Target, an activator of Hsp90 ATPase homologue 1/2-like C-terminal domain-containing protein from Bacteroidota: MITVQSTINASIDKVWEFWTQPEHIKNWSFASAEWHTPYAENDLRAGGKFKSTMAAKDGSMSFDFGGEYTLVENHKAIEYVLDDGRKVEITFTETPDGVEIIQSFDPETQNSEEMQQGGWNAILDNFKSYVEQN

Starting nanobody (VHH): QVQLQESGGGLVQPGGSLRLSCAASGDFSRVYSIGWYRQSPGKQRELVATIFFMRPAGHVYSVKGRFTISRENAKNAWYLQMNSLKPEDTGVYYCHAGAGAGGDSWGQGTQVTVSS

The two are predicted to dock like this:
Amino acid sequence: MITVQSTINASIDKVWEFWTQPEHIKNWSFASAEWHTPYAENDLRAGGKFKSTMAAKDGSMSFDFGGEYTLVENHKAIEYVLDDGRKVEITFTETPDGVEIIQSFDPETQNSEEMQQGGWNAILDNFKSYVEQN
Amino acid sequence: QVQLQESGGGLVQPGGSLRLSCAASGDFSRVYSIGWYRQSPGKQRELVATIFFMRPAGHVYSVKGRFTISRENAKNAWYLQMNSLKPEDTGVYYCHAGAGAGGDSWGQGTQVTVSS
Repeated sequence: MITVQSTINASIDKVWEFWTQPEHIKNWSFASAEWHTPYAENDLRAGGKFKSTMAAKDGSMSFDFGGEYTLVENHKAIEYVLDDGRKVEITFTETPDGVEIIQSFDPETQNSEEMQQGGWNAILDNFKSYVEQN
Repeated sequence: QVQLQESGGGLVQPGGSLRLSCAASGDFSRVYSIGWYRQSPGKQRELVATIFFMRPAGHVYSVKGRFTISRENAKNAWYLQMNSLKPEDTGVYYCHAGAGAGGDSWGQGTQVTVSS
């Protein structure tokens, strides 16, 4: 598995709400100069499904990012399987410096592991910025 | 920051082909996508093709199946193979690297002209 991590300067209650609620997910998932997330849904329970729609701001393209949860432990852990079968594991740990998020995922074979780690880090950085600014 | 430089543009007849190259250098640790955009005269810049790094593998956008994006993992380079070119494909083509909070990177552009 490849691991990315960040420490968020916010309470566990805020971090969990912003990670899991669709209204917040739309603001940090694929938020960039050229891309946005116009739609998100999240059935946060074991066996529940989630989906986000990422779209180019010029309107030319969209695609979905989704999966099914296998474990949800409130304020502690989330595990899911992506639509392509890759596993993702997320832990949330309260520390003196804030909430430490550790996210581990199965790699795919088309892109280098370095590029995959970079891409997952970029979205986690978006989350950190969004939470800390709101 | 990522620095990007396009090459391979030029003049081509309708029905012809071109292969654009993007040479890249710098820090890819926060790049989530690579791709190509184009700007035709009098129009806004538009997405042509992209590869994403953090979602299901193989998600690639290509214009009507005529254009194919590819990359070479051993080099910091990606390509746009353009087949069956039409006059409407005329424009400036930009390579692009998408980054989260760190902002996007763009090349300077390469001109593609499709005319008889």

The site on the target includes an aromatic patch (F30, W35, F63, F65), a helical stretch from E114 to S129, and polar loop residues such as E34, Q110 and N111. Numbering runs sequentially along each chain, with no antibody scheme. All structures and shifts in binding here are computed, not measured. Each mutant is built on and compared with the template, meaning the best design so far.

The first mutant is A101→V in CDR3, and it ties with the template on predicted affinity. The backbone hydrogen bond to target N126 survives, and the larger side chain now touches target D125. Valine has little to offer a carboxylate, which may be why nothing comes of it. The template stays.

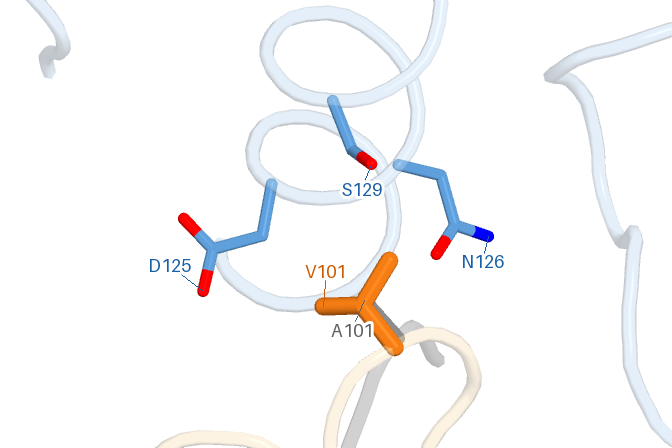
A101→V beside target D125, N126 and S129, with the old side chain in gray, the new one in orange and target residues in blue. In every panel, a dashed line is a polar contact in that particular model; a bond that most other predictions lack is treated as absent in the text.

Next door, the predicted effect of G100→S is strongly detrimental. Glycine only grazes target N126, whereas serine presses against target A122 and the whole pose shifts. Binder R30 loses its packing with target N121 and D125, and binder L47 leaves target W35. There may be no room for a side chain here, or the loop may need a backbone shape that favors glycine.

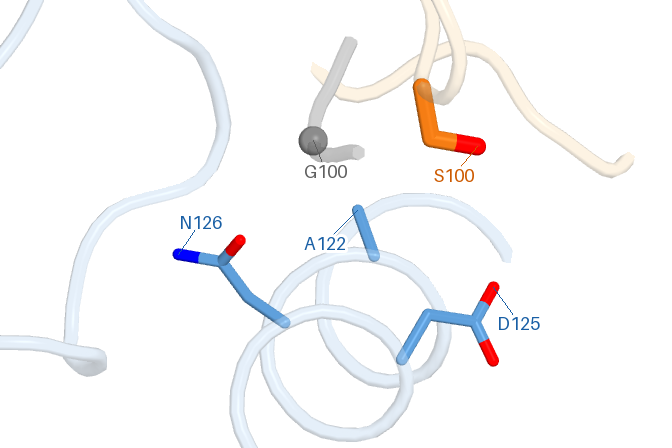
G100→S with target A122, D125 and N126.

Following R55→M in CDR2 together with A101→V, the target is expected to be bound better than by the template. Methionine keeps arginine's contacts with target F63 and F65 without putting a charge against those rings. The backbone hydrogen bond to target R86 passes from binder position 55 to 54, and binder M54 also reaches target F65. Since A101→V tied by itself, R55→M is the likelier source of the gain. Both changes enter the template.

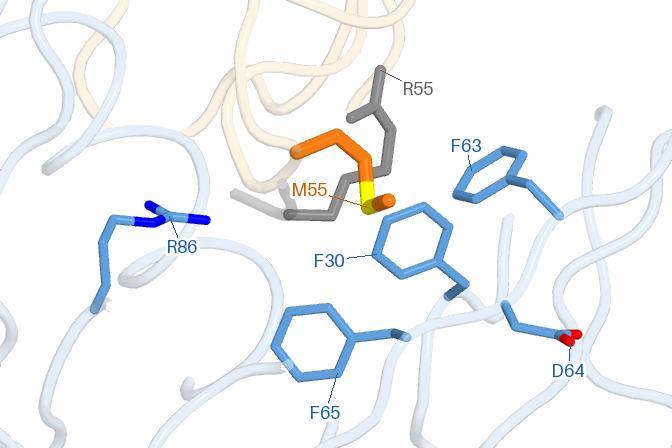
R55→M with target F30, F63, D64, F65 and R86.

With F53→D in CDR2 and D104→S in CDR3, the binder appears in the model to match the template. Aspartate still touches target M115, as the ring did. Serine replaces a like-charge encounter with target E34 by a hydrogen bond, and binder H96 bonds to E34 too. A gain there could be masking a loss at 53, but the pair can't tell us. Neither is kept.

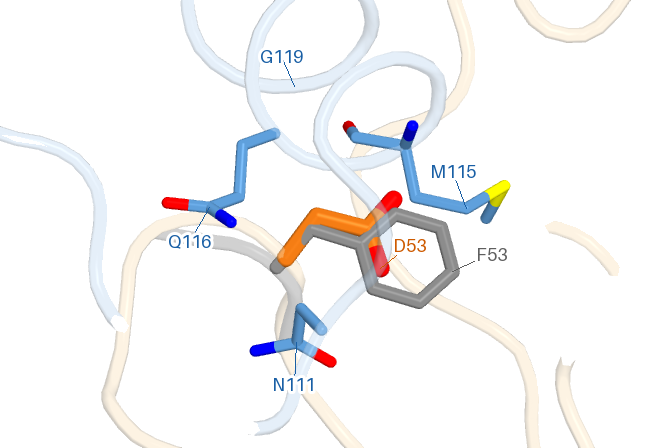
F53→D with target N111, M115, Q116 and G119.

Against the template, the mutant with S29→Y in CDR1 and F53→L loses on predicted affinity. Tyrosine rests on target N121, which serine only brushed, and leucine stays against target M115. Meanwhile binder R30 loses target N121 and binder N73 loses target S112. The cost can't be assigned to either change from this pair.

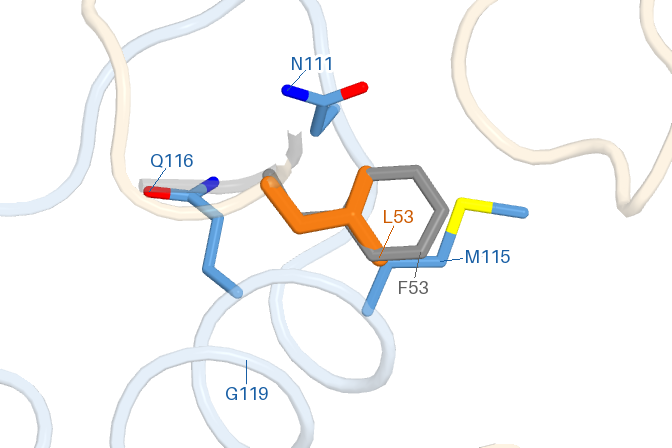
F53→L with target N111, M115, Q116 and G119.

The computed effect of M54→F in CDR2 is favorable. Methionine lay against target F30, F65, G119, W120 and I123. Phenylalanine gives up G119 and I123, adds the target's F63 and M54, and keeps the backbone bond to target R86. A rigid, nonpolar ring probably suits this aromatic pocket better than a flexible chain does. Binder W78 also comes onto target M115. F54 is carried forward.

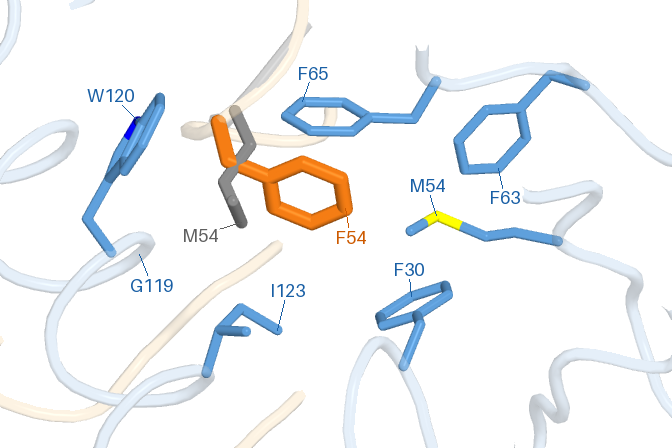
M54→F among target F30, M54, F63, F65, G119, W120 and I123.

Following F52→A, also in CDR2, the target is predicted to be bound far worse than by the template. The ring was nestled against target F30, W35 and F63, and alanine reaches none of them, managing only a glancing touch on target N111. That likely leaves a hole in the hydrophobic center of the interface. Binder W78 loses target M115 as well.

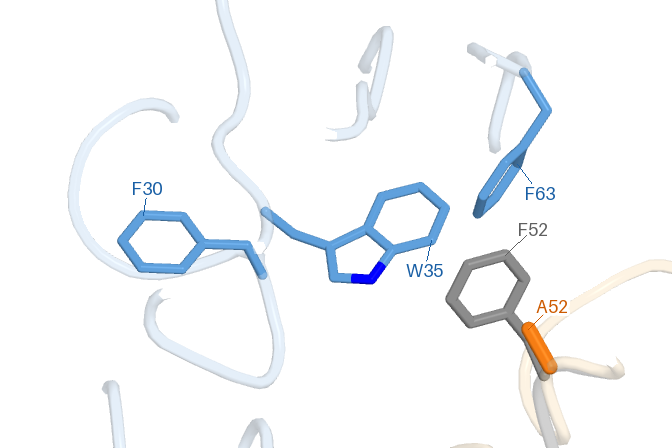
F52→A with target F30, W35 and F63.

With G100→Q and V101→Y in place, the modelled binder falls far short of the template. Glutamine meets target D125, while tyrosine trades valine's D125 contact and backbone bond to target N126 for a contact with target S129. The changes aren't separated, but the result agrees with G100→S in suggesting that this part of CDR3 takes added bulk poorly.

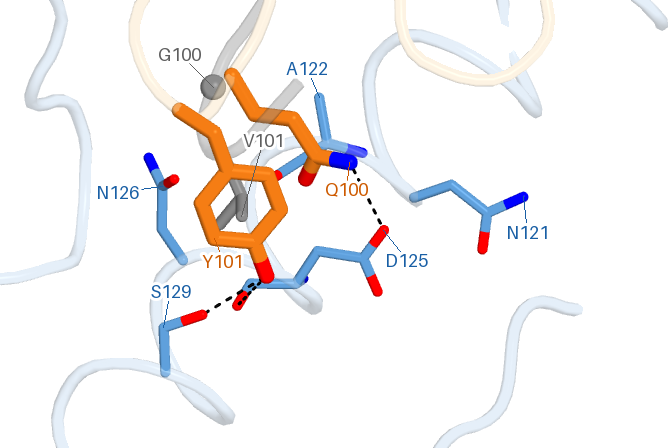
G100→Q and V101→Y with target N121, A122, D125, N126 and S129.

Against the template, the A57→T mutant wins on predicted affinity. This CDR2 alanine touched target E108, while threonine lies against target Q110 and hydrogen bonds to it. Binder P56 takes over the E108 contact, and binder F52 and M55 gain backbone hydrogen bonds to target N111. A small polar side chain seems to help seat CDR2 against this polar loop. T57 joins the template.

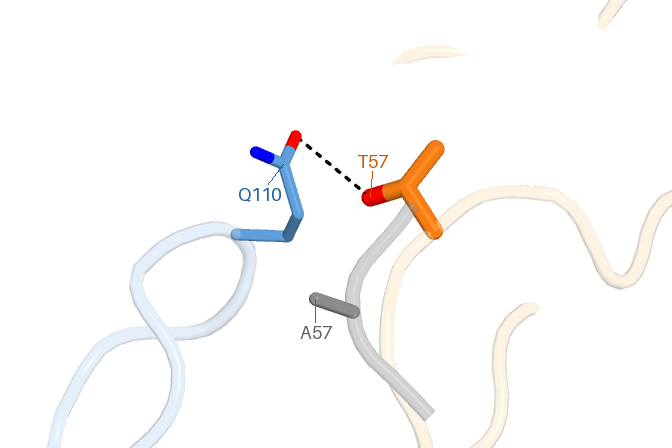
A57→T beside target Q110, with the old binder laid onto the new pose.

The effect of F54→H on computed binding is detrimental. Histidine keeps target W120 and touches G119 and I123, but loses target F30, M54, F63 and F65, along with the backbone bond to R86. Being aromatic is apparently not enough: the smaller, polar ring is probably a poor partner for such a greasy pocket.

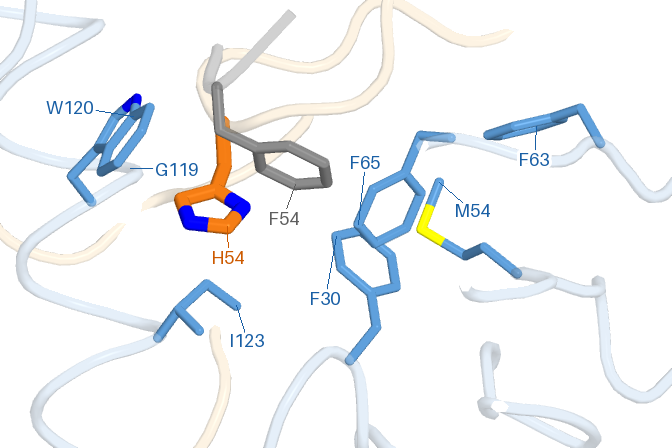
F54→H among target F30, M54, F63, F65, G119, W120 and I123.

Following F53→L on its own, the target should be bound far worse than by the template, according to the prediction. Leucine still touches target M115, but the surroundings loosen: binder F52 loses its backbone bond to target N111, binder N73 leaves target S112, and binder W78 leaves M115. The flat ring may support its neighbors in a way a branched chain can't.

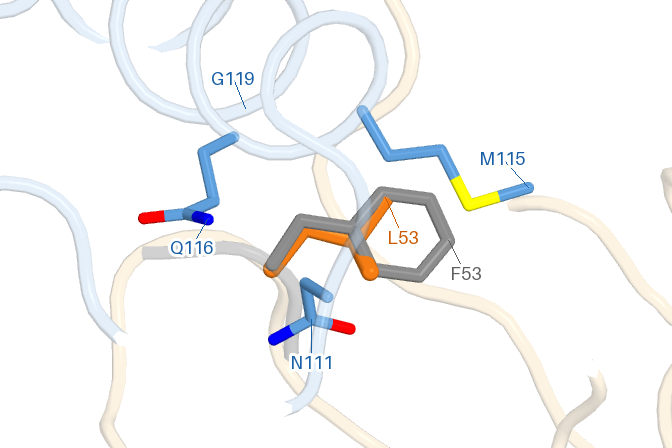
F53→L alone, with target N111, M115, Q116 and G119.

With F53→N, the binder appears in the model to underperform the template. Asparagine also touches target M115 and no other contact changes, so the contacts don't explain the loss, or why it is milder than with leucine. Rings do pair well with methionine sulfur, which may be part of phenylalanine's advantage.

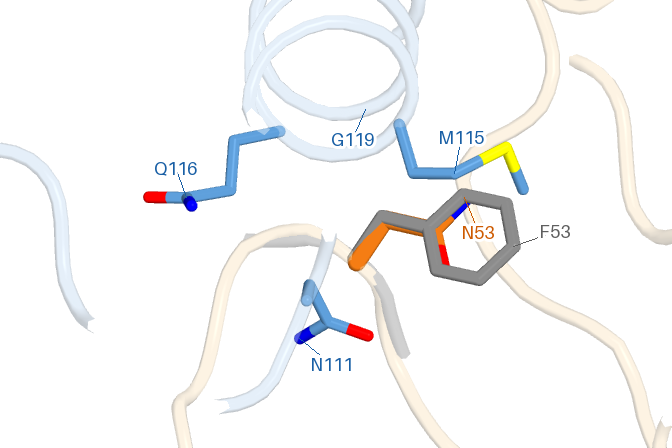
F53→N with target N111, M115, Q116 and G119.

Against the template, the F28→I mutant in CDR1 loses on predicted affinity. Phenylalanine leans on target M115, whereas isoleucine only skims it and target E114. Binder S29 also loses a backbone bond to target N121, and binder F54 loses target F63. The shorter side chain probably lacks the reach to cover the methionine.

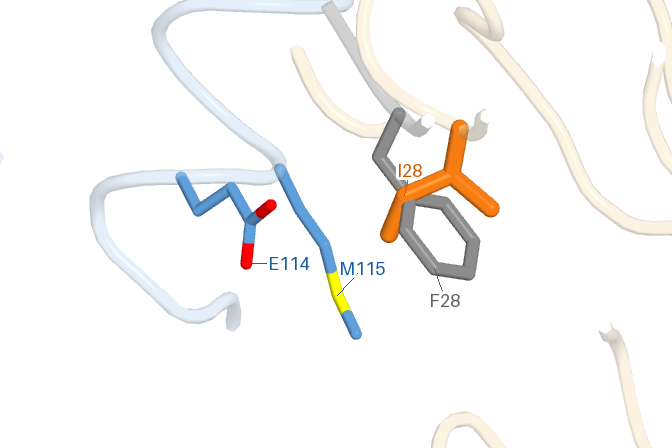
F28→I with target E114 and M115.

The predicted effect of S29→G is neutral. The hydrogen bond to target N121 comes from the backbone, so glycine makes it just as serine does, and the hydroxyl seems dispensable. The template keeps serine.

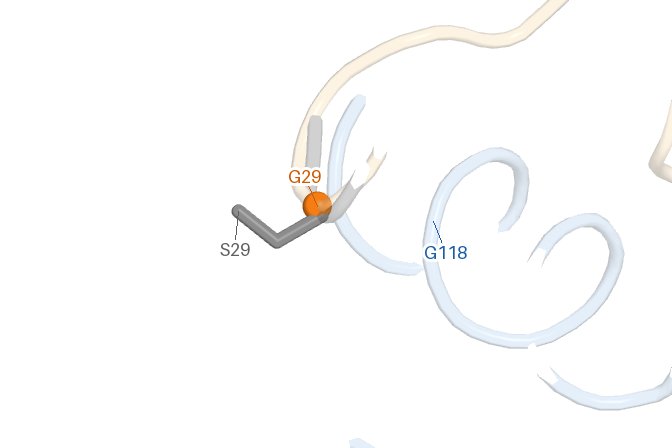
S29→G near target G118.

Following S29→D, the target is expected to be bound about as well as by the template. Aspartate hydrogen bonds to target N121 in place of the backbone bond, and binder R30 gains a backbone bond with target G118 and a contact with A122. These bring no net gain, perhaps because water competes for such polar contacts. The change isn't kept.

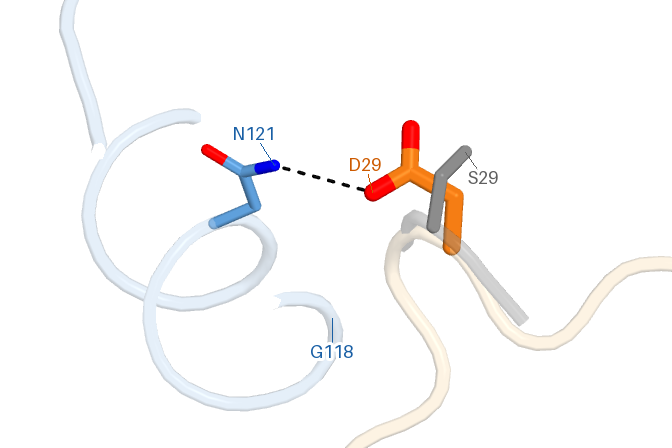
S29→D with target G118 and N121.

With T50→I in CDR2 and V101→G in CDR3, the modelled binder matches the template. Isoleucine sits against target W35 as threonine did. Valine by now only grazes target D125, N126 and S129, and glycine has no lasting contact. Both positions look tolerant, though opposite effects could be cancelling. Neither change is adopted.

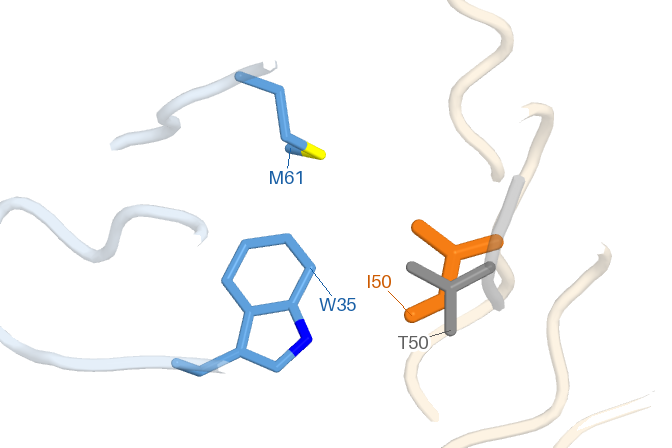
T50→I with target W35 and M61.

The best design overall carries M54→F, R55→M, A57→T and A101→V. It is predicted to bind far better than the starting nanobody, and its modelled interface is a confident one.

Final sequence: QVQLQESGGGLVQPGGSLRLSCAASGDFSRVYSIGWYRQSPGKQRELVATIFFFMPTGHVYSVKGRFTISRENAKNAWYLQMNSLKPEDTGVYYCHAGAGVGGDSWGQGTQVTVSS

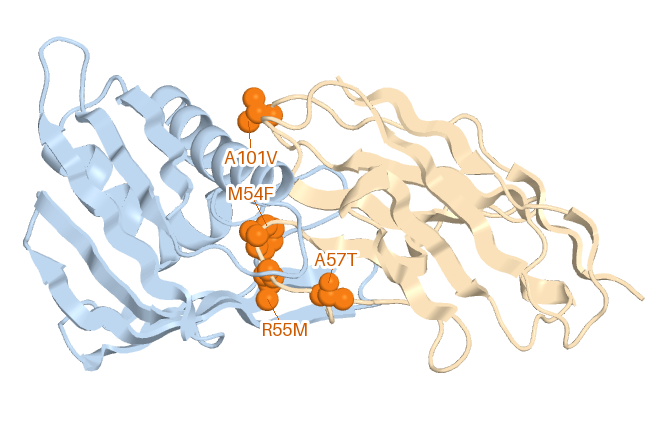
The whole final complex, with the target in pale blue, the binder in pale orange and the side chains that differ from the start as orange spheres.

So what does this target want? The predictions favor a hydrophobic CDR2 against its aromatic patch: phenylalanine at binder 52 for target F30, W35 and F63, phenylalanine at 54 for the pocket lined by F30, F63, F65 and W120, and probably an uncharged methionine at 55. They also favor rings at binder 28 and 53, both against target M115, and threonine at 57 to hydrogen bond with target Q110. Binder Y32 against target F30 and S32, and the salt bridge from binder R30 to target D125, are present in both the starting and final models, though neither residue was varied.

Binder positions 29 and 101 look forgiving among small residues, and 50 may be too. Serine at 104 suits target E34 chemically, but its benefit was never isolated. The predictions argue against adding a side chain at G100, stripping the ring from 52, putting polar histidine at 54, or swapping the rings at 28 and 53 for branched aliphatics, even when the contact with target M115 appears to survive.